A protein surface that mixes charged, polar and nonpolar groups asks two things of a partner: cover the greasy parts, and compensate any polar group that loses its water. The bacterial enzyme phosphoribosyl-AMP cyclohydrolase presents such a site, with leucine and phenylalanine set among threonines, histidines and charged residues on helix, strands and loops.

The target sequence is: MTLDFAKGNGLIPAIVQDADNGEVLMLGYMNEESLKKTLETGLATYWSRSRQELWCKGETSGHFQHVQEIRYDCDEDTLLVKVHQDGAACHTGHRSCFYRVLEEMEWKN

The binder is a helical miniprotein of 66 residues, starting as: MLRRLLRRIRREIPYVRDPEIRRMHRANLAWLERLVAEGGDEAKIYRDARRAYRRLRAVRAREAAQ

Here is the predicted structure of the unmutated complex.
């Protein structure tokens, strides 16, 4: 395996993209085990840093992410996971976690 | 055709030795069956079920080769 898990202390970021319309849905993290489970099930499975456990998105909510293709970047330290997503990526109910716009801020000192 | 595929998936899950893989497939199957019962998009459900079945068969084959 050529992926660089060591750079991220055992974790590699995964950009999750809607395979049909190209929308970026979320950013998750995978260790080797969660990537292995993802490949073996076809269901996107992440590593939760706060819970220190595998997290298969959709197990409780039904909002699974069915993996269609996984690409990795030229530095071999980031994944692009293309999925067919059931329902919402965000716990707020939005299909994408990236639904807020950063507003212009006044910078001082 | 879809219901027959879902029944086949259900029959094969218990033979997977890895308990986490079994759990994930069982949860996915339960959700697919719910979507069918609620009148969901059968073409989409069928596509997802076929992919799950292919993955399930591959895991079983790998475990059998151990």

All structures and effects on binding described here come from computation rather than experiment. Each step mutates the best design so far and is judged against it.

The first step combines R51M and R55E in the binder's third helix, and is predicted to diminish binding. Two positive side chains give way to a nonpolar one and a negative one. Neither the starting design nor this variant has a reliable placement on the target, so no contact explains the decline. Both arginines stay.

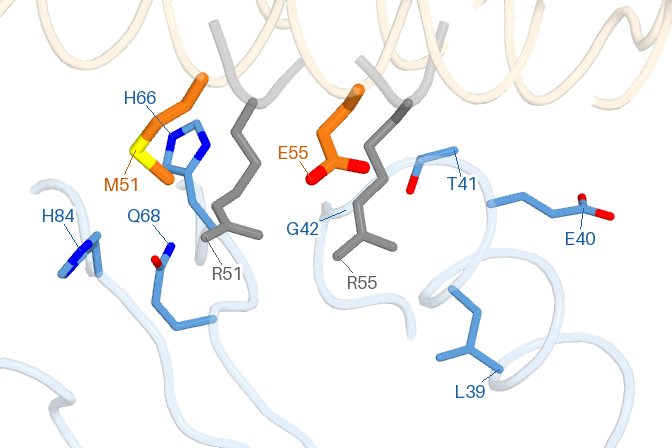
R51M and R55E with target residues including Glu40, Thr41 and Gln68; old side chains are gray, new ones orange and target residues blue. Each close-up shows one of several predicted models, with close polar atoms joined by dashes; a bond that most other predictions lack is treated as absent in the text.

With D18Q in a binder loop and R23Y in the second helix, the modelled interaction gets weaker. Both mutations exchange a charge for a neutral group that can form hydrogen bonds. The binder's position remains uncertain, leaving the cause open, and the starting design is retained.

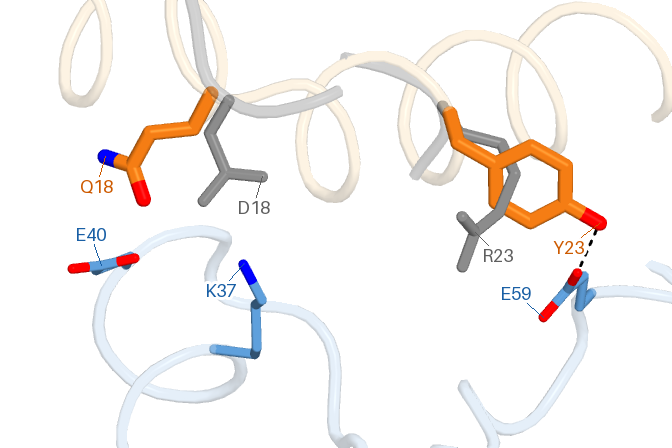
D18Q and R23Y, shown with target Lys37, Glu40 and Glu59.

D18W on its own is predicted to diminish binding. A large aromatic ring in place of the loop's small acid offers more surface to bury, yet no definite binding arrangement emerges. The mutation is dropped.

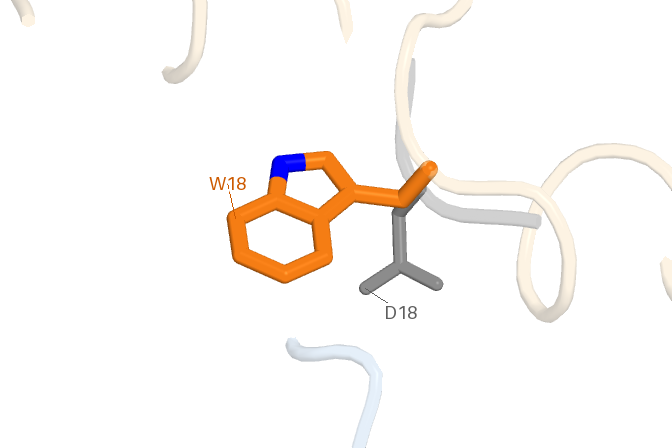
D18W, with the old binder laid onto the new pose and no target residue near enough to draw.

D48M, in the third helix, is predicted to boost binding. The binder now takes up a defined position, with its second and third helices against the target. Its Met48 only grazes target Gln68 and His84, so direct packing seems too small to explain the gain. Removing the aspartate may matter more, since a carboxylate is costly to strip of water near an interface. This becomes the best design so far.

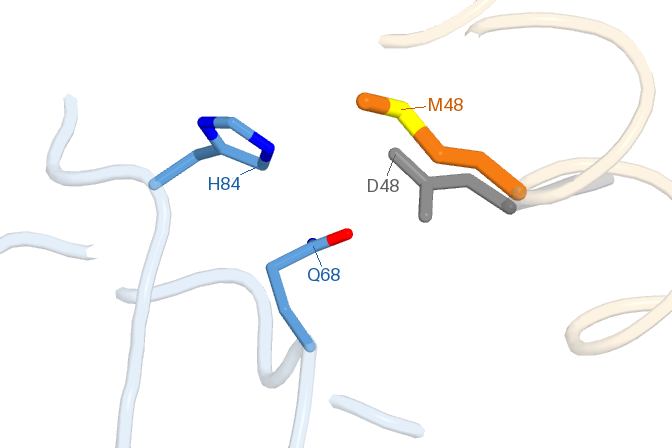
D48M beside target Gln68 and His84, with the old binder laid onto the new pose.

Next come I21L and R55H, and the modelled interaction gets much weaker. Before the change, binder Ile21 in the second helix rests on target Thr41. Binder Arg55 lies across target Glu40, Thr41 and Gly42 and donates a hydrogen bond to the backbone of Val67. Histidine probably lacks the reach to do both jobs, while leucine branches at a different point from isoleucine. Either change could explain why the variant has no settled position, and neither is kept.

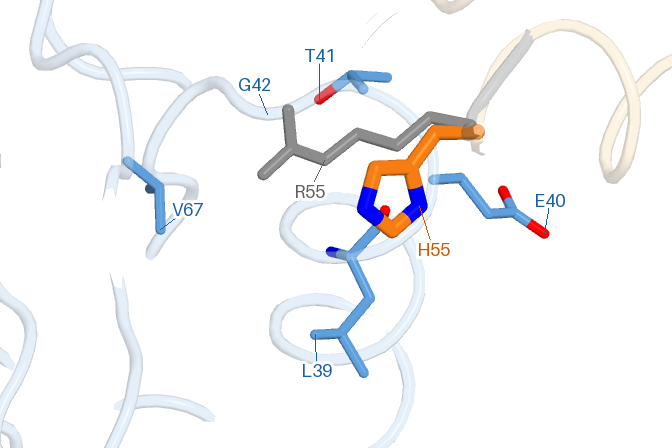
R55H near target Glu40, Thr41, Gly42 and Val67, with the variant laid onto the earlier pose.

Pairing W31N with M48S is predicted to diminish binding. The ring of binder Trp31, in the second helix, lies against target His66 and His84. The smaller asparagine instead meets target Gly62 and Phe64, hydrogen bonding to the glycine backbone, while binder Ser48 just brushes target His66.

The effects spread along the second helix. Binder Met24 leaves target Leu43, and binder His25 and Asn28 lose their hydrogen bonds to the target's Glu40 backbone and His66, respectively. Binder Asp18 gains a salt bridge to target Lys37 but also nears target Glu40, and binder Glu20 approaches target Glu33, bringing like charges together. The exchange appears to be a poor one, and the pair is discarded.

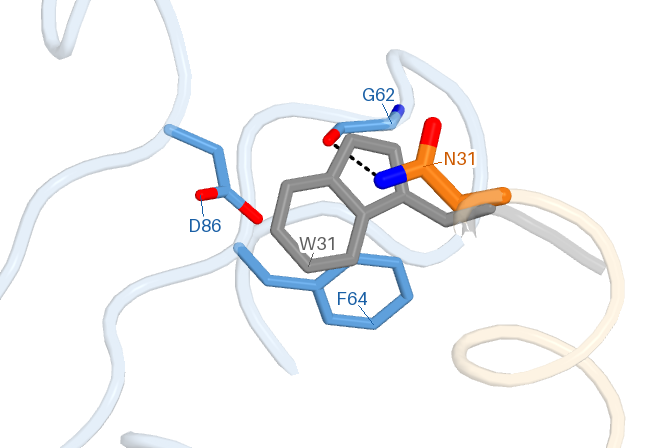
W31N with target Gly62, Phe64 and Asp86, the old binder laid onto the new pose.

M24I and H25Y together make the modelled interaction far weaker. Binder Met24 normally nestles among target Lys37, Thr41, Leu43 and Cys56, where a flexible, unbranched chain can adapt to an uneven surface. Binder His25 touches target Thr41 as well as bonding to the Glu40 backbone. Isoleucine is shorter and stiffer than methionine, and tyrosine holds its hydrogen bond donor farther out than histidine. Both are plausible misfits. The variant cannot be placed reliably and is set aside.

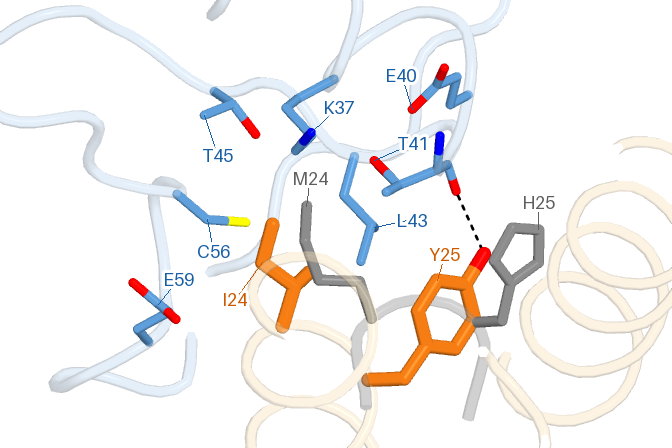
M24I and H25Y among target Lys37, Glu40, Thr41, Leu43 and Cys56.

The step with I21K and R34L is predicted to diminish binding sharply. Lysine puts a charge where binder Ile21 covered target Thr41, close to the target's own positive Lys37. Farther along the second helix, leucine cannot replace the salt bridge from binder Arg34 to target Asp86. The complex loses its defined arrangement, with the blame impossible to divide, and both original residues remain.

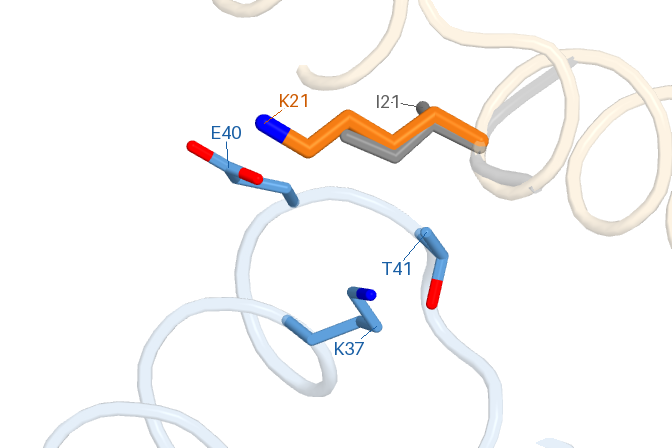
I21K near target Lys37, Glu40 and Thr41, with the variant laid onto the earlier pose.

When R4E accompanies M24D, the modelled interaction gets much weaker. Binder Arg4, in the first helix, has no consistent contact with the target, so suspicion falls mainly on position 24, although the charge reversal could contribute. Aspartate brings a short, strongly hydrated side chain to the spot where methionine covered target Leu43 and Cys56. No dependable placement survives, and the pair is rejected.

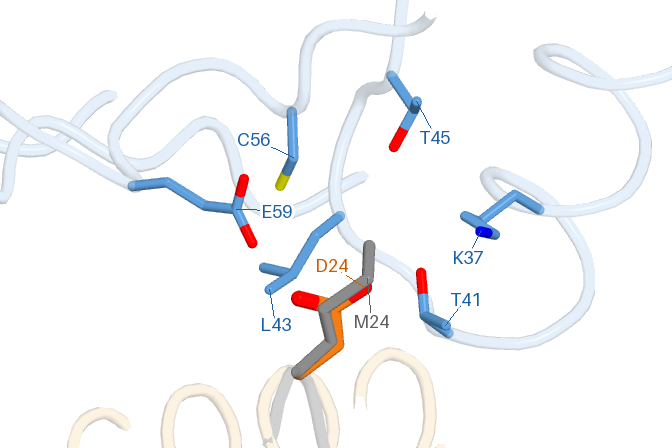
M24D with target Lys37, Thr41, Leu43 and Cys56, the variant laid onto the earlier pose.

M24E with W31T is predicted to diminish binding greatly. Glutamate is closer to methionine in length, but it still sets a charge against a largely nonpolar patch. Threonine, meanwhile, is probably too small to span target His66 and His84 as tryptophan does. With two packing residues altered at once, the binder has no clear seat, and neither mutation goes forward.

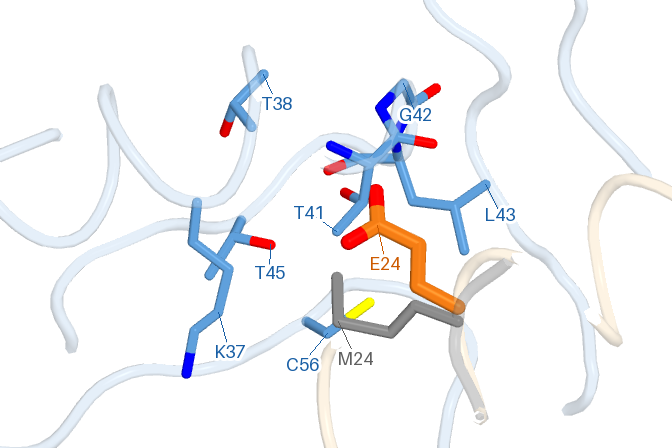
M24E beside target Lys37, Thr41, Leu43 and Cys56, with the variant laid onto the earlier pose.

After I21V and M24Y, the modelled interaction is far weaker. Valine trims a carbon from the side chain touching target Thr41, and tyrosine puts a broad, rigid ring where methionine could bend. The binder's position again becomes uncertain, so Ile21 and Met24 stay. Branched, acidic and aromatic replacements at 24 have all fared badly, which suggests that shape matters along with greasiness, though each came with a second mutation.

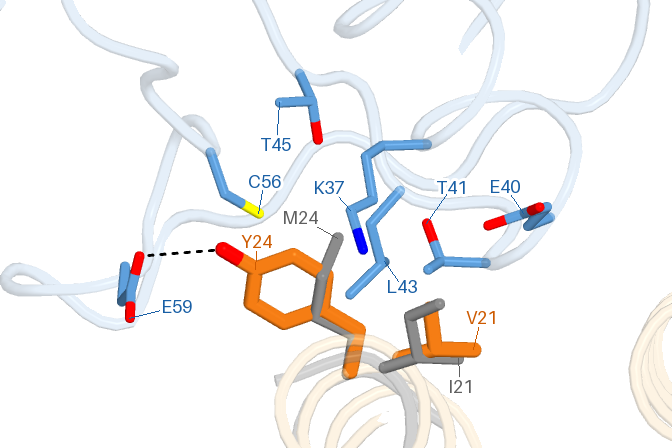
I21V and M24Y with target residues including Lys37, Thr41, Leu43 and Cys56.

W31N, this time with M48L, is predicted to diminish binding. Binder Leu48 sits against target His66 and His84, while binder Asn31 touches target Gly62 and Phe64 and hydrogen bonds to Asp86. Binder Asp18 pairs with target Lys37, and binder Ile21 reaches target Glu40. However, binder Glu20 again nears target Glu33, and binder Met24, His25 and Asn28 lose the same contacts as in the earlier W31N variant. The same losses with either serine or leucine at 48 point to tryptophan's removal as the likely cause. Trp31 and Met48 are retained.

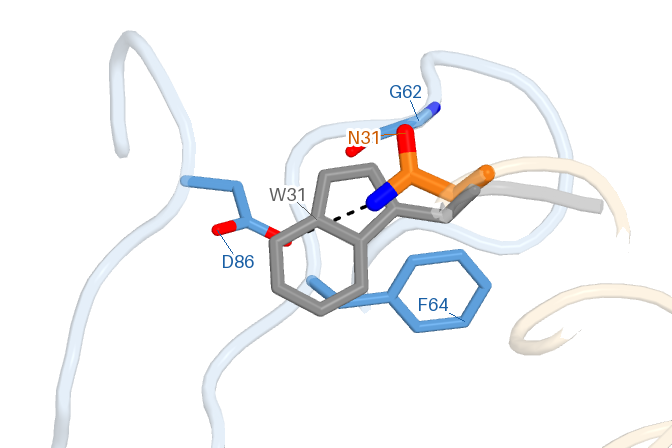
W31N near target Gly62, Phe64 and Asp86, with the old binder laid onto the new pose.

The single mutation R34M makes the modelled interaction much weaker. Methionine preserves much of arginine's length but has no charge to offer target Asp86, and the binder no longer docks in a definite way. Here the loss belongs to one position, and the salt bridge is the natural explanation. It also suggests that R34L alone could have accounted for the earlier decline. Arg34 stays.

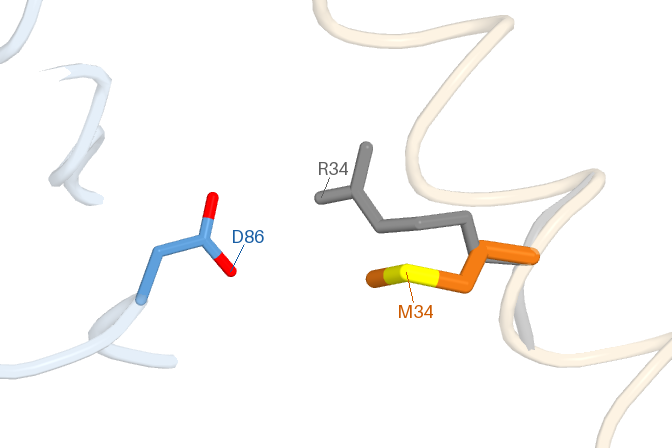
R34M and target Asp86, with the variant laid onto the earlier pose.

R51Q leaves predicted binding essentially unchanged. Binder Arg51 hydrogen bonds to target Gln68, and the glutamine replacing it bonds to that residue's backbone. Unlike position 34, this position seems content with a neutral polar group. With no clear gain, the best design so far stands.

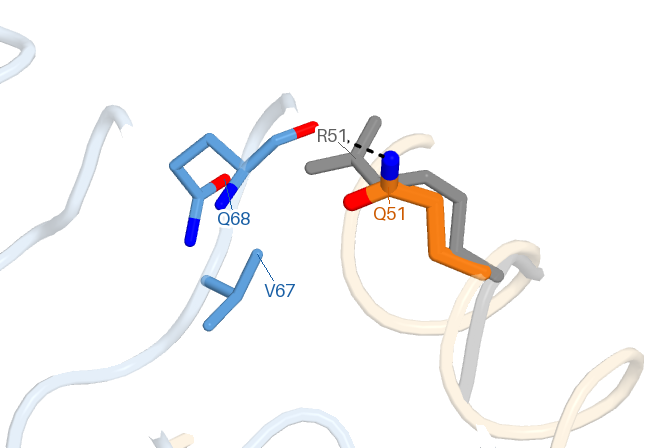
R51Q beside target Val67 and Gln68.

Combining R51Q with R60L is predicted to boost binding. Binder Gln51 again bonds to the backbone of target Gln68, and binder Asn28 gains contact with target Leu43. Since R51Q alone was neutral, the comparison points to R60L, at least in this pairing. Yet neither arginine nor leucine at this third-helix position touches the target consistently, so its contacts do not explain the benefit. Leucine might act indirectly, by steadying the helix or easing repulsion among the binder's many arginines. Both mutations are carried forward.

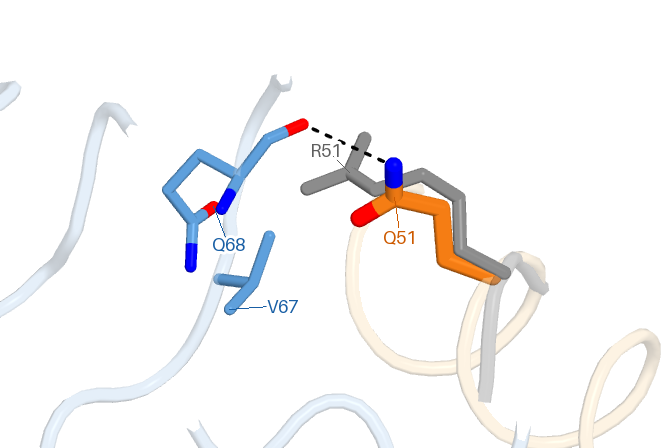
R51Q in the double mutant, with target Val67 and Gln68.

With N28H and R55F, the modelled interaction gets far weaker. Binder His28 touches target Gly42, Leu43 and His66 and bonds to the Thr41 backbone, but the asparagine's hydrogen bond to His66 is gone. Binder Phe55 lies against target Leu39, Thr41, Gly42 and Val67, yet cannot donate arginine's hydrogen bond to the Val67 backbone. Elsewhere, binder Ile21 and Met48 gain packing with target Glu40 and His84, respectively, while binder Glu20 stops resting on target Lys37. Added packing apparently fails to repay the lost polar interactions, and the pair is dropped.

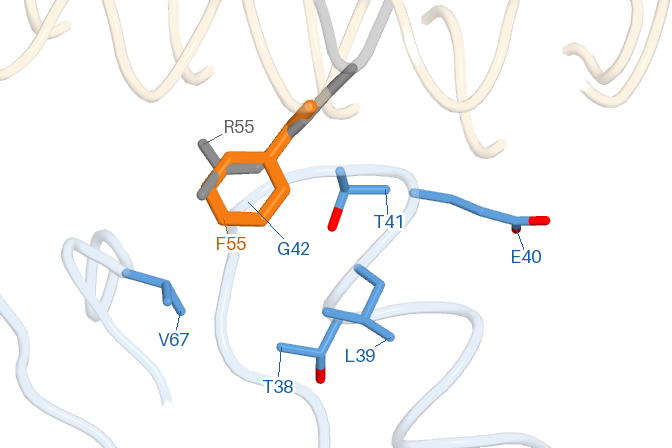
R55F among target residues including Leu39, Thr41, Gly42 and Val67.

With A27T and K44E, the modelled interaction gets stronger. In the second helix, binder Ala27 touches only target Phe64, whereas the larger threonine also reaches Leu43, which binder Asn28 now releases. In the third helix, binder Lys44 gives up a salt bridge to target Asp20, and the new glutamate makes only glancing contact with target His84. Binder Arg47 gains a hydrogen bond to target Gln68. Better filling at 27 and this new bond may outweigh the lost charge pair, but the two mutations cannot be credited separately. Both join the best design so far.

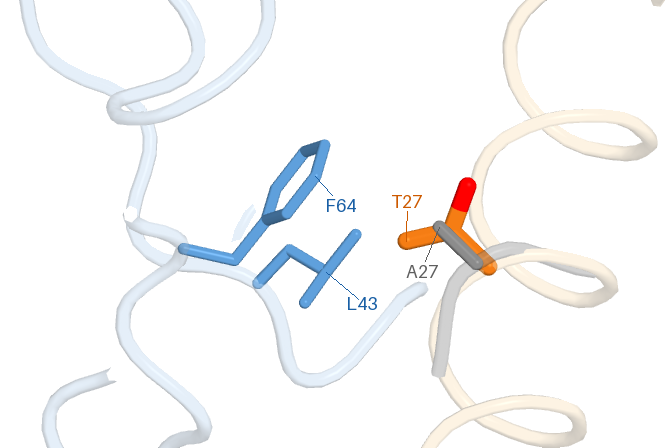
A27T with target Leu43 and Phe64.

E20A together with H25Y is predicted to diminish binding severely. Binder Glu20 lies against target Lys37 and forms a salt bridge with it, though it also sits near the target's negative Glu59. Alanine removes the attraction along with any repulsion. Tyrosine at 25 may again disrupt the hydrogen bond to the backbone of target Glu40. Both variants carrying H25Y lack a reliable placement, but neither tests it alone. The pair is not kept.

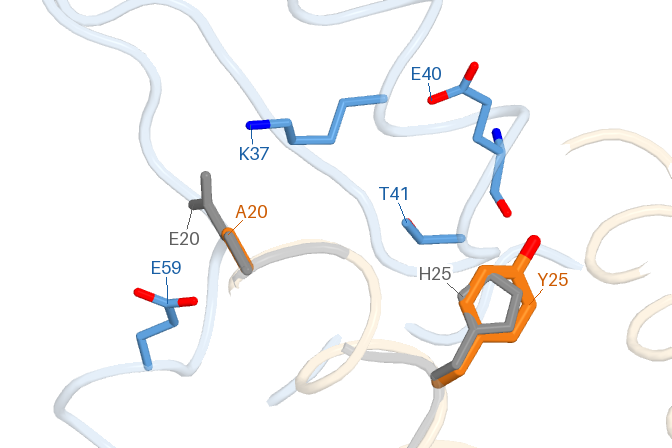
E20A and H25Y with target Lys37, Glu40, Thr41 and Glu59, the variant laid onto the earlier pose.

The best design overall carries A27T, K44E, D48M, R51Q and R60L. It is predicted to bind far better than the starting design, and its interface is modelled with confidence.

Its sequence is: MLRRLLRRIRREIPYVRDPEIRRMHRTNLAWLERLVAEGGDEAEIYRMARQAYRRLRAVLAREAAQ

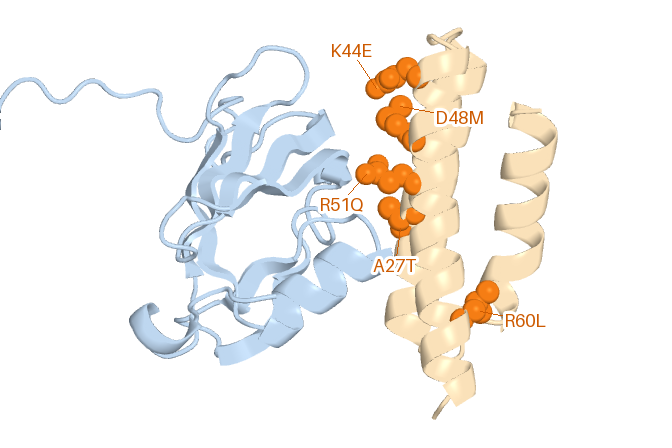
The whole final complex, with the target pale blue, the binder pale orange and side chains that differ from the start as orange spheres.

Against this target, the predictions favor a second helix with a closely fitted nonpolar center. That means isoleucine at 21 against target Lys37 and Thr41, a flexible methionine at 24 reaching Leu43 and Cys56, a modest side chain such as threonine at 27 on Leu43 and Phe64, and a large aromatic at 31 across His66 and His84. Binder His25 and Asn28 supply hydrogen bonds beside this strip. Complementary charges flank it: binder Glu20 meets target Lys37, binder Arg23 meets target Glu59, and, with the clearest support, binder Arg34 meets target Asp86.

On the third helix, the predictions favor methionine over aspartate at 48, a hydrogen bonding side chain at 51 for target Gln68, and a long donor such as arginine at 55 for the backbone of target Val67. Binder Arg47 also bonds to Gln68, and binder Val59 and Arg62 engage target Glu40, though these positions are untested. The changes to avoid are removing the positive charge at 34 and, judging from paired mutations, placing charged, branched or bulky residues at 24, shrinking 31, reshaping 21, or trading the hydrogen bonds at 25, 28 and 55 for new aromatic rings.